# Edits to a nanobody against a bacterial small GTP-binding protein

The target was a bacterial small GTP-binding protein, or possibly one domain of it. The site lay toward its C-terminal end, where helices, strands and loops presented a mix of hydrophobic and polar groups.

Target sequence: MIQKKICLLGGFAVGKTSLVRRFITDMFSEQYHTTIGVTIEKKTLLVADQDVTLMIWDLYGEDDFQKMRESYLRGSSGYILVADGMRRSTLDTAEALHRLAQATLGPVPFVLIVNKVDQVKEWEIDDATLARLRQQGWLVFTGSAKTGDGVPELFMQLTQTLLAAA

Starting nanobody (VHH): QVQLAETGGGLVQPGGARTLSCAASESLRSIQAMGWYRQAPGKPRELVAEIGLYGGTYYGDSLKGRFTISRDNAANTVNLQMNNLAPEDTALYYCNAKVYRGRRLQMYWGQGTQVTVSS

The two are predicted to dock like this:
Amino acid sequence: MIQKKICLLGGFAVGKTSLVRRFITDMFSEQYHTTIGVTIEKKTLLVADQDVTLMIWDLYGEDDFQKMRESYLRGSSGYILVADGMRRSTLDTAEALHRLAQATLGPVPFVLIVNKVDQVKEWEIDDATLARLRQQGWLVFTGSAKTGDGVPELFMQLTQTLLAAA
Amino acid sequence: QVQLAETGGGLVQPGGARTLSCAASESLRSIQAMGWYRQAPGKPRELVAEIGLYGGTYYGDSLKGRFTISRDNAANTVNLQMNNLAPEDTALYYCNAKVYRGRRLQMYWGQGTQVTVSS
């Protein structure tokens, strides 16, 4: 059995938990709670003919990330940066969290999802900004936990990346 | 190391169309993302289009609607269909691939293929 820990990283109300819940609404997920505000979801995927179990860590108390950075991130094979497409500042926060994660873990795979693409009327993140990240070598997704757009692709691609990077 | 070979460039009249193709030396299934960039003389290289391993396409500013990126896993190519070309589209077009080598994402580039739009 292959098990991979991944962490969700993102600012206030970007929809991290909703993305996870959308992905794991199948009948086989397990949920664990810790006393310090971390939720751990477990889901097994079949990728490249291998069963891979993702241990998905989600911290819902954002004020303590700096104090908990080492214990939250430790052992992570990769992480998902989450931004809210309606609020440009959440992308800035995701970039800052990325730098903190790199400082803690060294190089591990990561992806960015810009959530809430279903709210196009209030979209604040311009194409040039996302193009800059792609030109820097980032893998960038847009999607919606509400509609499901982009969510399966995000997790499938991340899982394949974790296997390739092992 | 991924080797990328671009084809399809050349001279085209304004309003014309052109399809660029990029062949990769590794299976597209092992490449996280492929895309096209372009560089006009005296200008920085800019992203034209990118397509991910599990779908998802991206197009640079103002290019959406005229250009279409697609992948053909059987032919092991990524293609860029360019329609309604204008002199401003004249550039050297580069194929790009994003591939994990160990835990780092690396970018590989082709040599480029010239597209020239002239009246």

Every structure here, and every gain, loss or tie, was computed rather than measured. Numbering runs sequentially along each chain, not by an antibody scheme. Edits always refer to the nanobody, and each design was built on and compared with the reference, the best design up to that point.

## L105T

With L105T in CDR3, the design was expected to be a much weaker binder. Leucine had rested against target G137 and L139, whereas the threonine variant could not be placed reliably. Threonine's branching next to the backbone may have suited the loop poorly, but the cause remained uncertain.

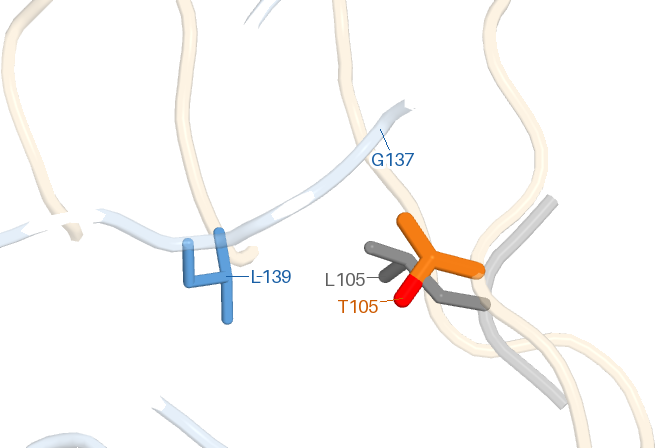
L105T beside target G137 and L139, with the old side chain gray, the new one orange and target residues blue. Each close-up shows one of several predicted models, with close polar atoms joined by dashes; the text follows the consensus of the predictions, so the two can differ.

## Y54F+T57K

Y54F+T57K, both in CDR2, came out ahead in the prediction and became the reference. Phenylalanine kept tyrosine's packing against target M156, Q157 and Q160, suggesting that the hydroxyl was dispensable. Neither residue at position 57 touched the target consistently. The contacts did not explain the gain, and neither edit could be credited alone.

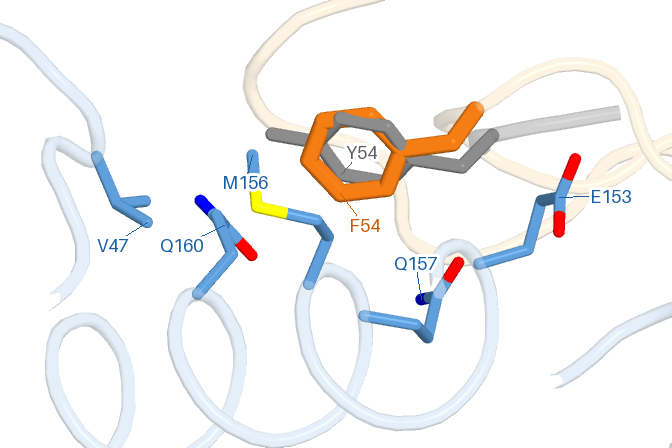
Y54F with target E153, M156, Q157 and Q160.

## Q32L

The CDR1 edit Q32L fell far behind in the prediction. Glutamine had packed against target L139 and hydrogen-bonded to Q160 and T161, with a backbone hydrogen bond to Q157. Leucine's side chain cannot form such bonds, which may explain why no dependable complex emerged.

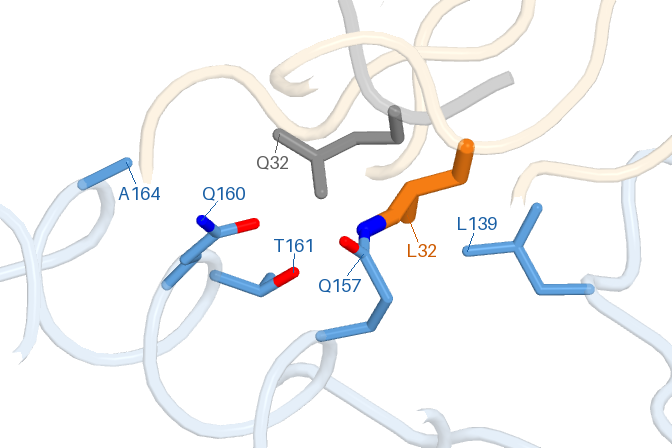
Q32L with target L139, Q157, Q160 and T161.

## Y100W

Y100W in CDR3 was expected to give a weaker binder. Tryptophan retained tyrosine's contacts with target P109 and T161 and also reached V108, A164 and A165. However, nanobody Q32 lost its hydrogen bond to T161, while nanobody R104 and L105 left target P107 and G137, respectively. The larger ring may have displaced its neighbours.

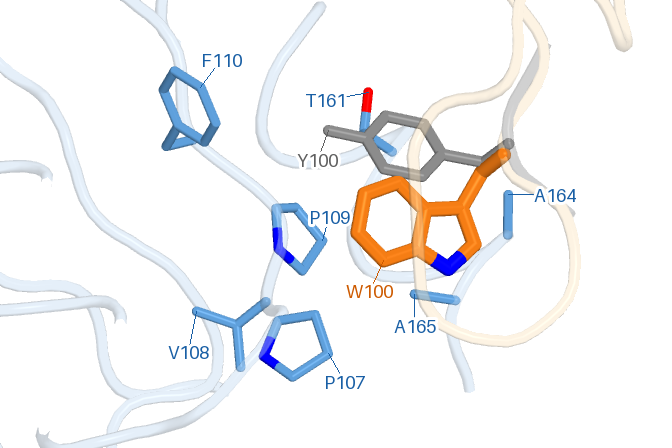
Y100W with target V108, P109, T161, A164 and A165.

## R103V+L105T

The CDR3 pair R103V+L105T came out far behind, with no convincing predicted arrangement. It removed an arginine that packed against target P107 and hydrogen-bonded to its backbone, along with the leucine beside target G137 and L139. L105T had already been damaging alone, so valine's effect was unresolved.

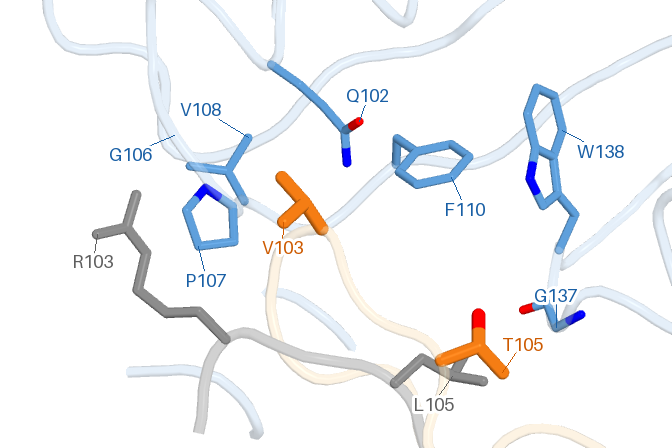
R103V+L105T laid onto the earlier design's pose, near target P107, V108, F110 and G137.

## R29S

R29S in CDR1 left the prediction essentially unchanged and was not kept. Arginine and serine both only grazed target Q160, so the long, charged side chain apparently contributed little.

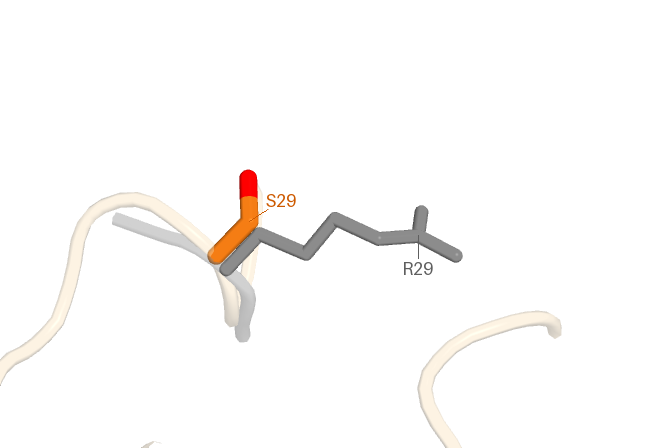
R29S, with no target residue close enough to be drawn.

## G102A

With G102A in CDR3, the design was expected to bind about as well as the reference, which stayed in place. Glycine had brushed target A165, and alanine made no lasting contact. Elsewhere, nanobody Y100 gained target A164 and A165, while nanobody Q32 lost its hydrogen bond to target T161, among other shifts that may have balanced out.

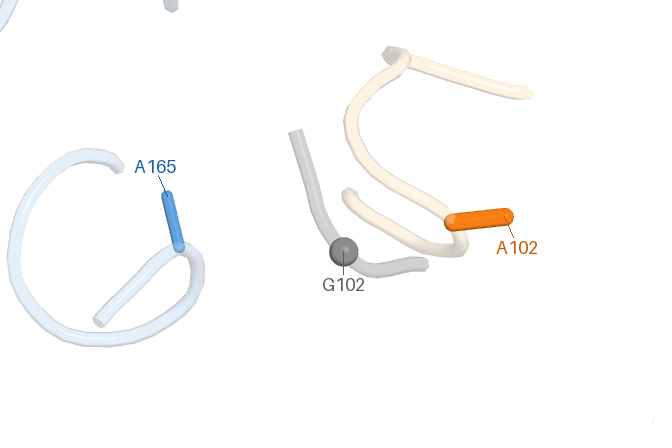
G102A near target A165.

## M107A

M107A in CDR3 was expected to be a much weaker binder. Methionine had lain against target Q135 and G137, which alanine did not reach. Nanobody K98 also lost its hydrogen bond to the backbone of target W138. New contacts from nanobody Y37 and Y58 did not compensate, suggesting that methionine helped seat CDR3.

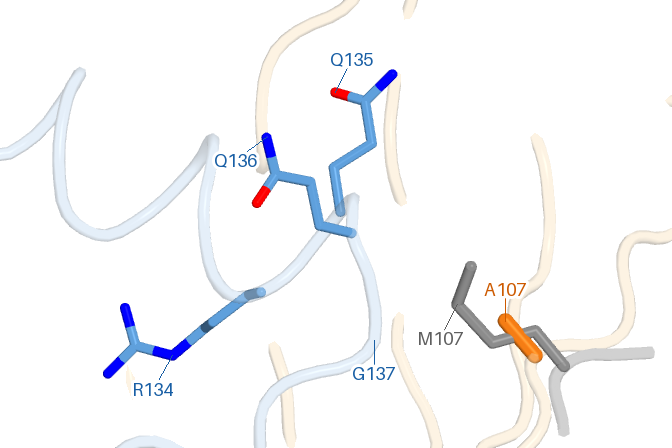
M107A with target R134, Q135, Q136 and G137.

## K98E+R103M

The prediction put K98E+R103M, both in CDR3, far behind, and the complex was left undefined. Lysine had hydrogen-bonded to the backbone of target R134 and W138, and arginine to that of target P107. Neither new side chain can donate hydrogen bonds to backbone carbonyls, a plausible cause, although the edits were not separated.

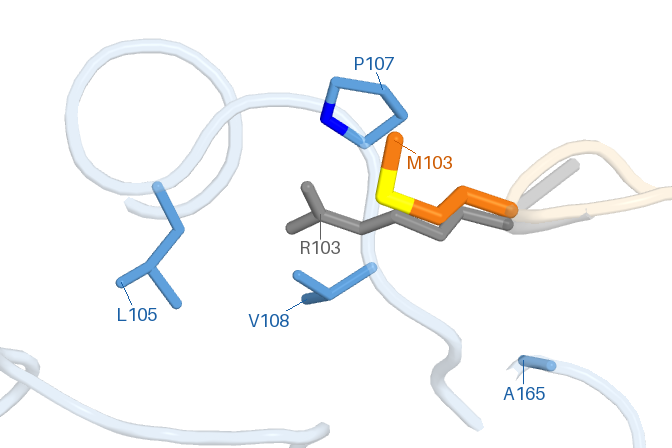
R103M laid onto the earlier design's pose, near target P107, V108 and A165.

## E50Y

A much weaker binder was expected from E50Y in CDR2. Glutamate had formed a salt bridge with target R134, and the tyrosine variant found no reliable binding position. Lost charge pairing, the added bulk or both were probably responsible.

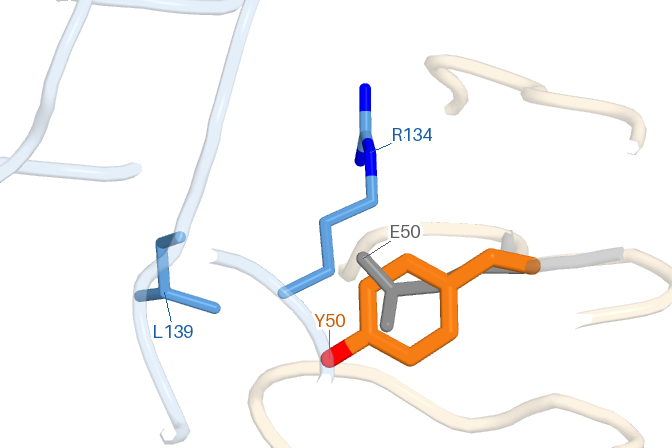
E50Y laid onto the earlier design's pose, near target R134 and L139.

## L105F

L105F in CDR3 came out ahead in the prediction and became the reference. Whereas leucine had touched target G137 and L139, phenylalanine packed against F110, L139 and T161, plausibly filling this largely hydrophobic patch better. Elsewhere, nanobody Y58 gained a hydrogen bond to target D127, while nanobody Q32 lost those to target Q157 and T161.

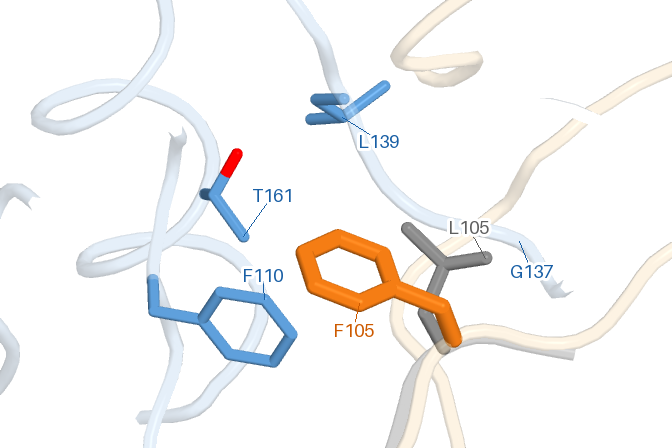
L105F with target F110, G137, L139 and T161.

## G56H+R103I

G56H in CDR2 plus R103I in CDR3 was expected to be a much weaker binder. Where glycine had made no consistent contact, histidine met target F141 and E153 and hydrogen-bonded to the T142 backbone. Isoleucine only skimmed target P107, where arginine had packed, and nanobody F105 lost target L139 and T161. The disturbance in CDR3 may have outweighed the new contacts, but either edit could have caused it.

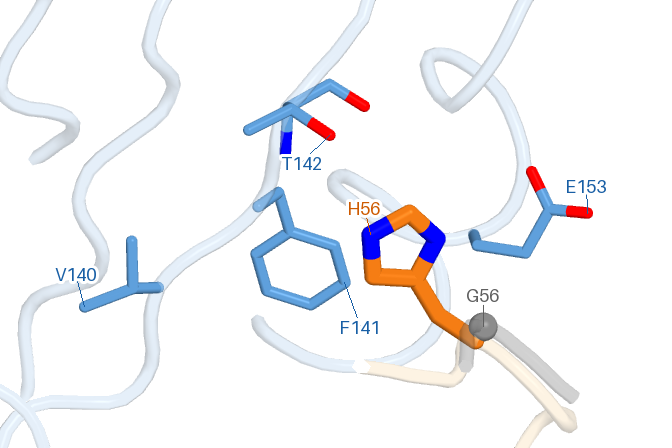
G56H with target F141, T142 and E153.

## F54S+K98P

F54S in CDR2 plus K98P in CDR3 landed far behind in the prediction, without a trustworthy complex. Serine removed the ring lying on target M156, Q157 and Q160. Proline removed the amine bonded to the backbone of target R134 and W138, and may also have distorted the base of CDR3. Either change could have sufficed.

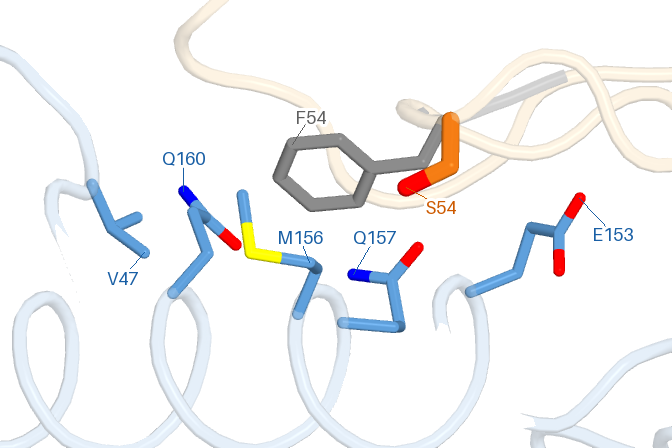
F54S laid onto the earlier design's pose, near target M156, Q157 and Q160.

## G52L

With G52L in CDR2, the design was expected to be a stronger binder and became the reference. Glycine had hardly reached target Q157, whereas leucine packed against target F141, probably filling a hydrophobic gap. Nanobody Q32 and F54 gained backbone hydrogen bonds to Q157, although nanobody Y58 let go of target D127.

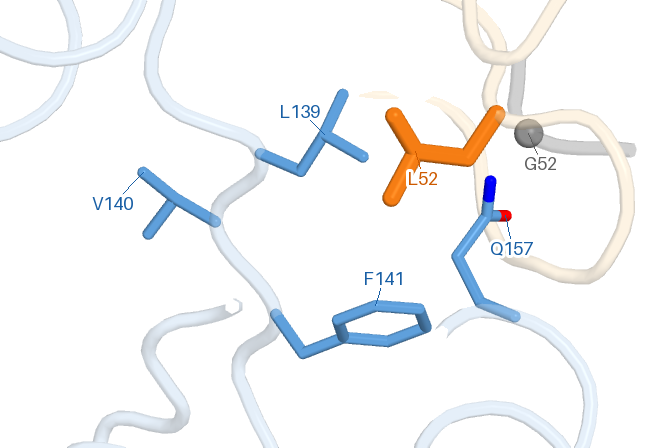
G52L with target L139, F141 and Q157.

## S30Q+F105S

S30Q in CDR1 plus F105S in CDR3 came out level in the prediction and was not adopted. Position 30 remained marginal to target Q160. Serine gave up phenylalanine's packing on target F110, L139 and T161 and merely brushed G137. New contacts from nanobody R103 and R104 to target P107 may have compensated. A large side chain at 105 was thus not essential in this background, and size alone could not explain the L105T result.

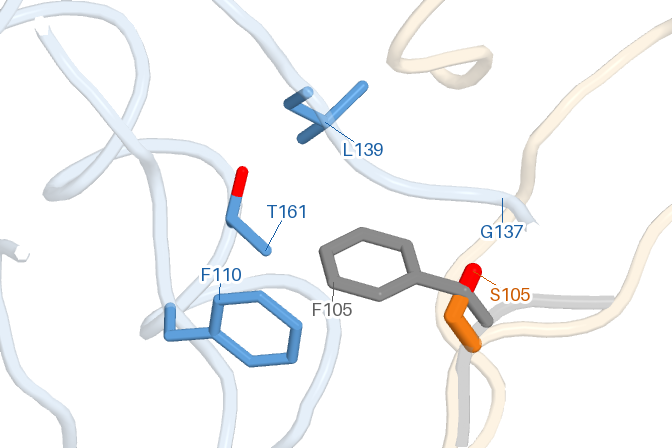
F105S with target F110, G137, L139 and T161.

## L52K

L52K in CDR2 was expected to be a much weaker binder. Leucine had packed against target F141, but the lysine variant yielded no credible placement. A positive charge was probably unwelcome on this hydrophobic surface, near target R134.

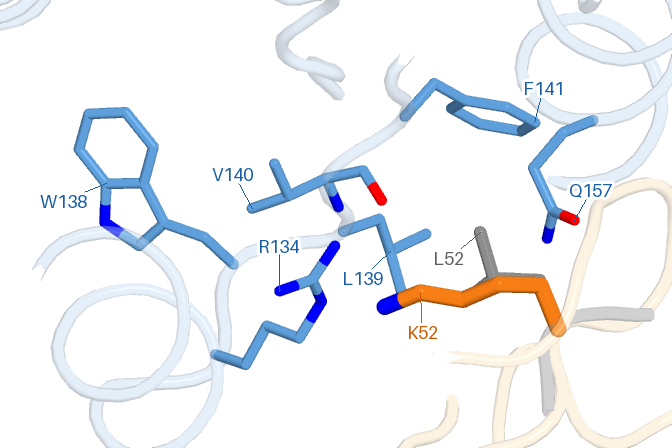
L52K laid onto the earlier design's pose, near target R134, L139 and F141.

## The final design and what the target favored

The best design carried G52L+Y54F+T57K+L105F. It came out far ahead of the start in the prediction, with a confidently modelled interface.

Final nanobody: QVQLAETGGGLVQPGGARTLSCAASESLRSIQAMGWYRQAPGKPRELVAEILLFGGKYYGDSLKGRFTISRDNAANTVNLQMNNLAPEDTALYYCNAKVYRGRRFQMYWGQGTQVTVSS

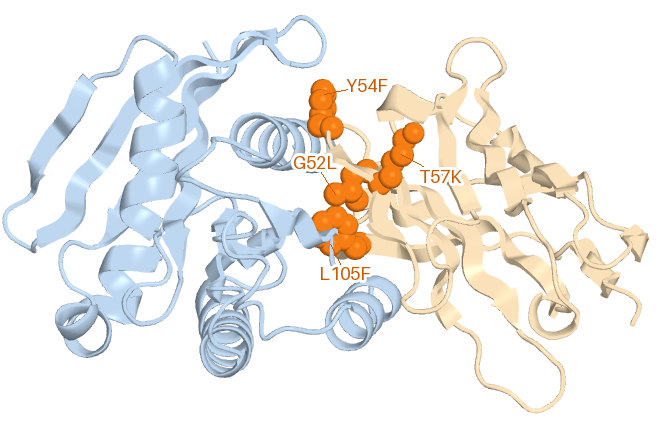
The final complex, with the target pale blue, the nanobody pale orange and side chains that differ from the start as orange spheres.

The predictions favored hydrophobic packing by nanobody L52 on target F141, and by nanobody M107 on target Q135 and G137. Phenylalanine suited nanobody position 54, against target M156, Q157 and Q160, though it was never tested alone. At nanobody position 105, phenylalanine beat leucine beside target F110 and L139, although serine was tolerated alongside S30Q.

Polar partners appeared equally important: nanobody E50 for target R134, and nanobody Q32 for target Q160. Nanobody K98 and R103 also seemed worth keeping, for the backbone of target R134 and W138 and for target P107, respectively, though both were changed only in paired edits. Nanobody positions 29, 30 and 102 accepted the substitutions tried.

On the nanobody, the predictions argued against lysine at 52, tyrosine at 50, leucine at 32, alanine at 107, threonine at 105 and tryptophan in place of Y100. They favored added bulk where it met hydrophobic surface while the central polar contacts stayed in place.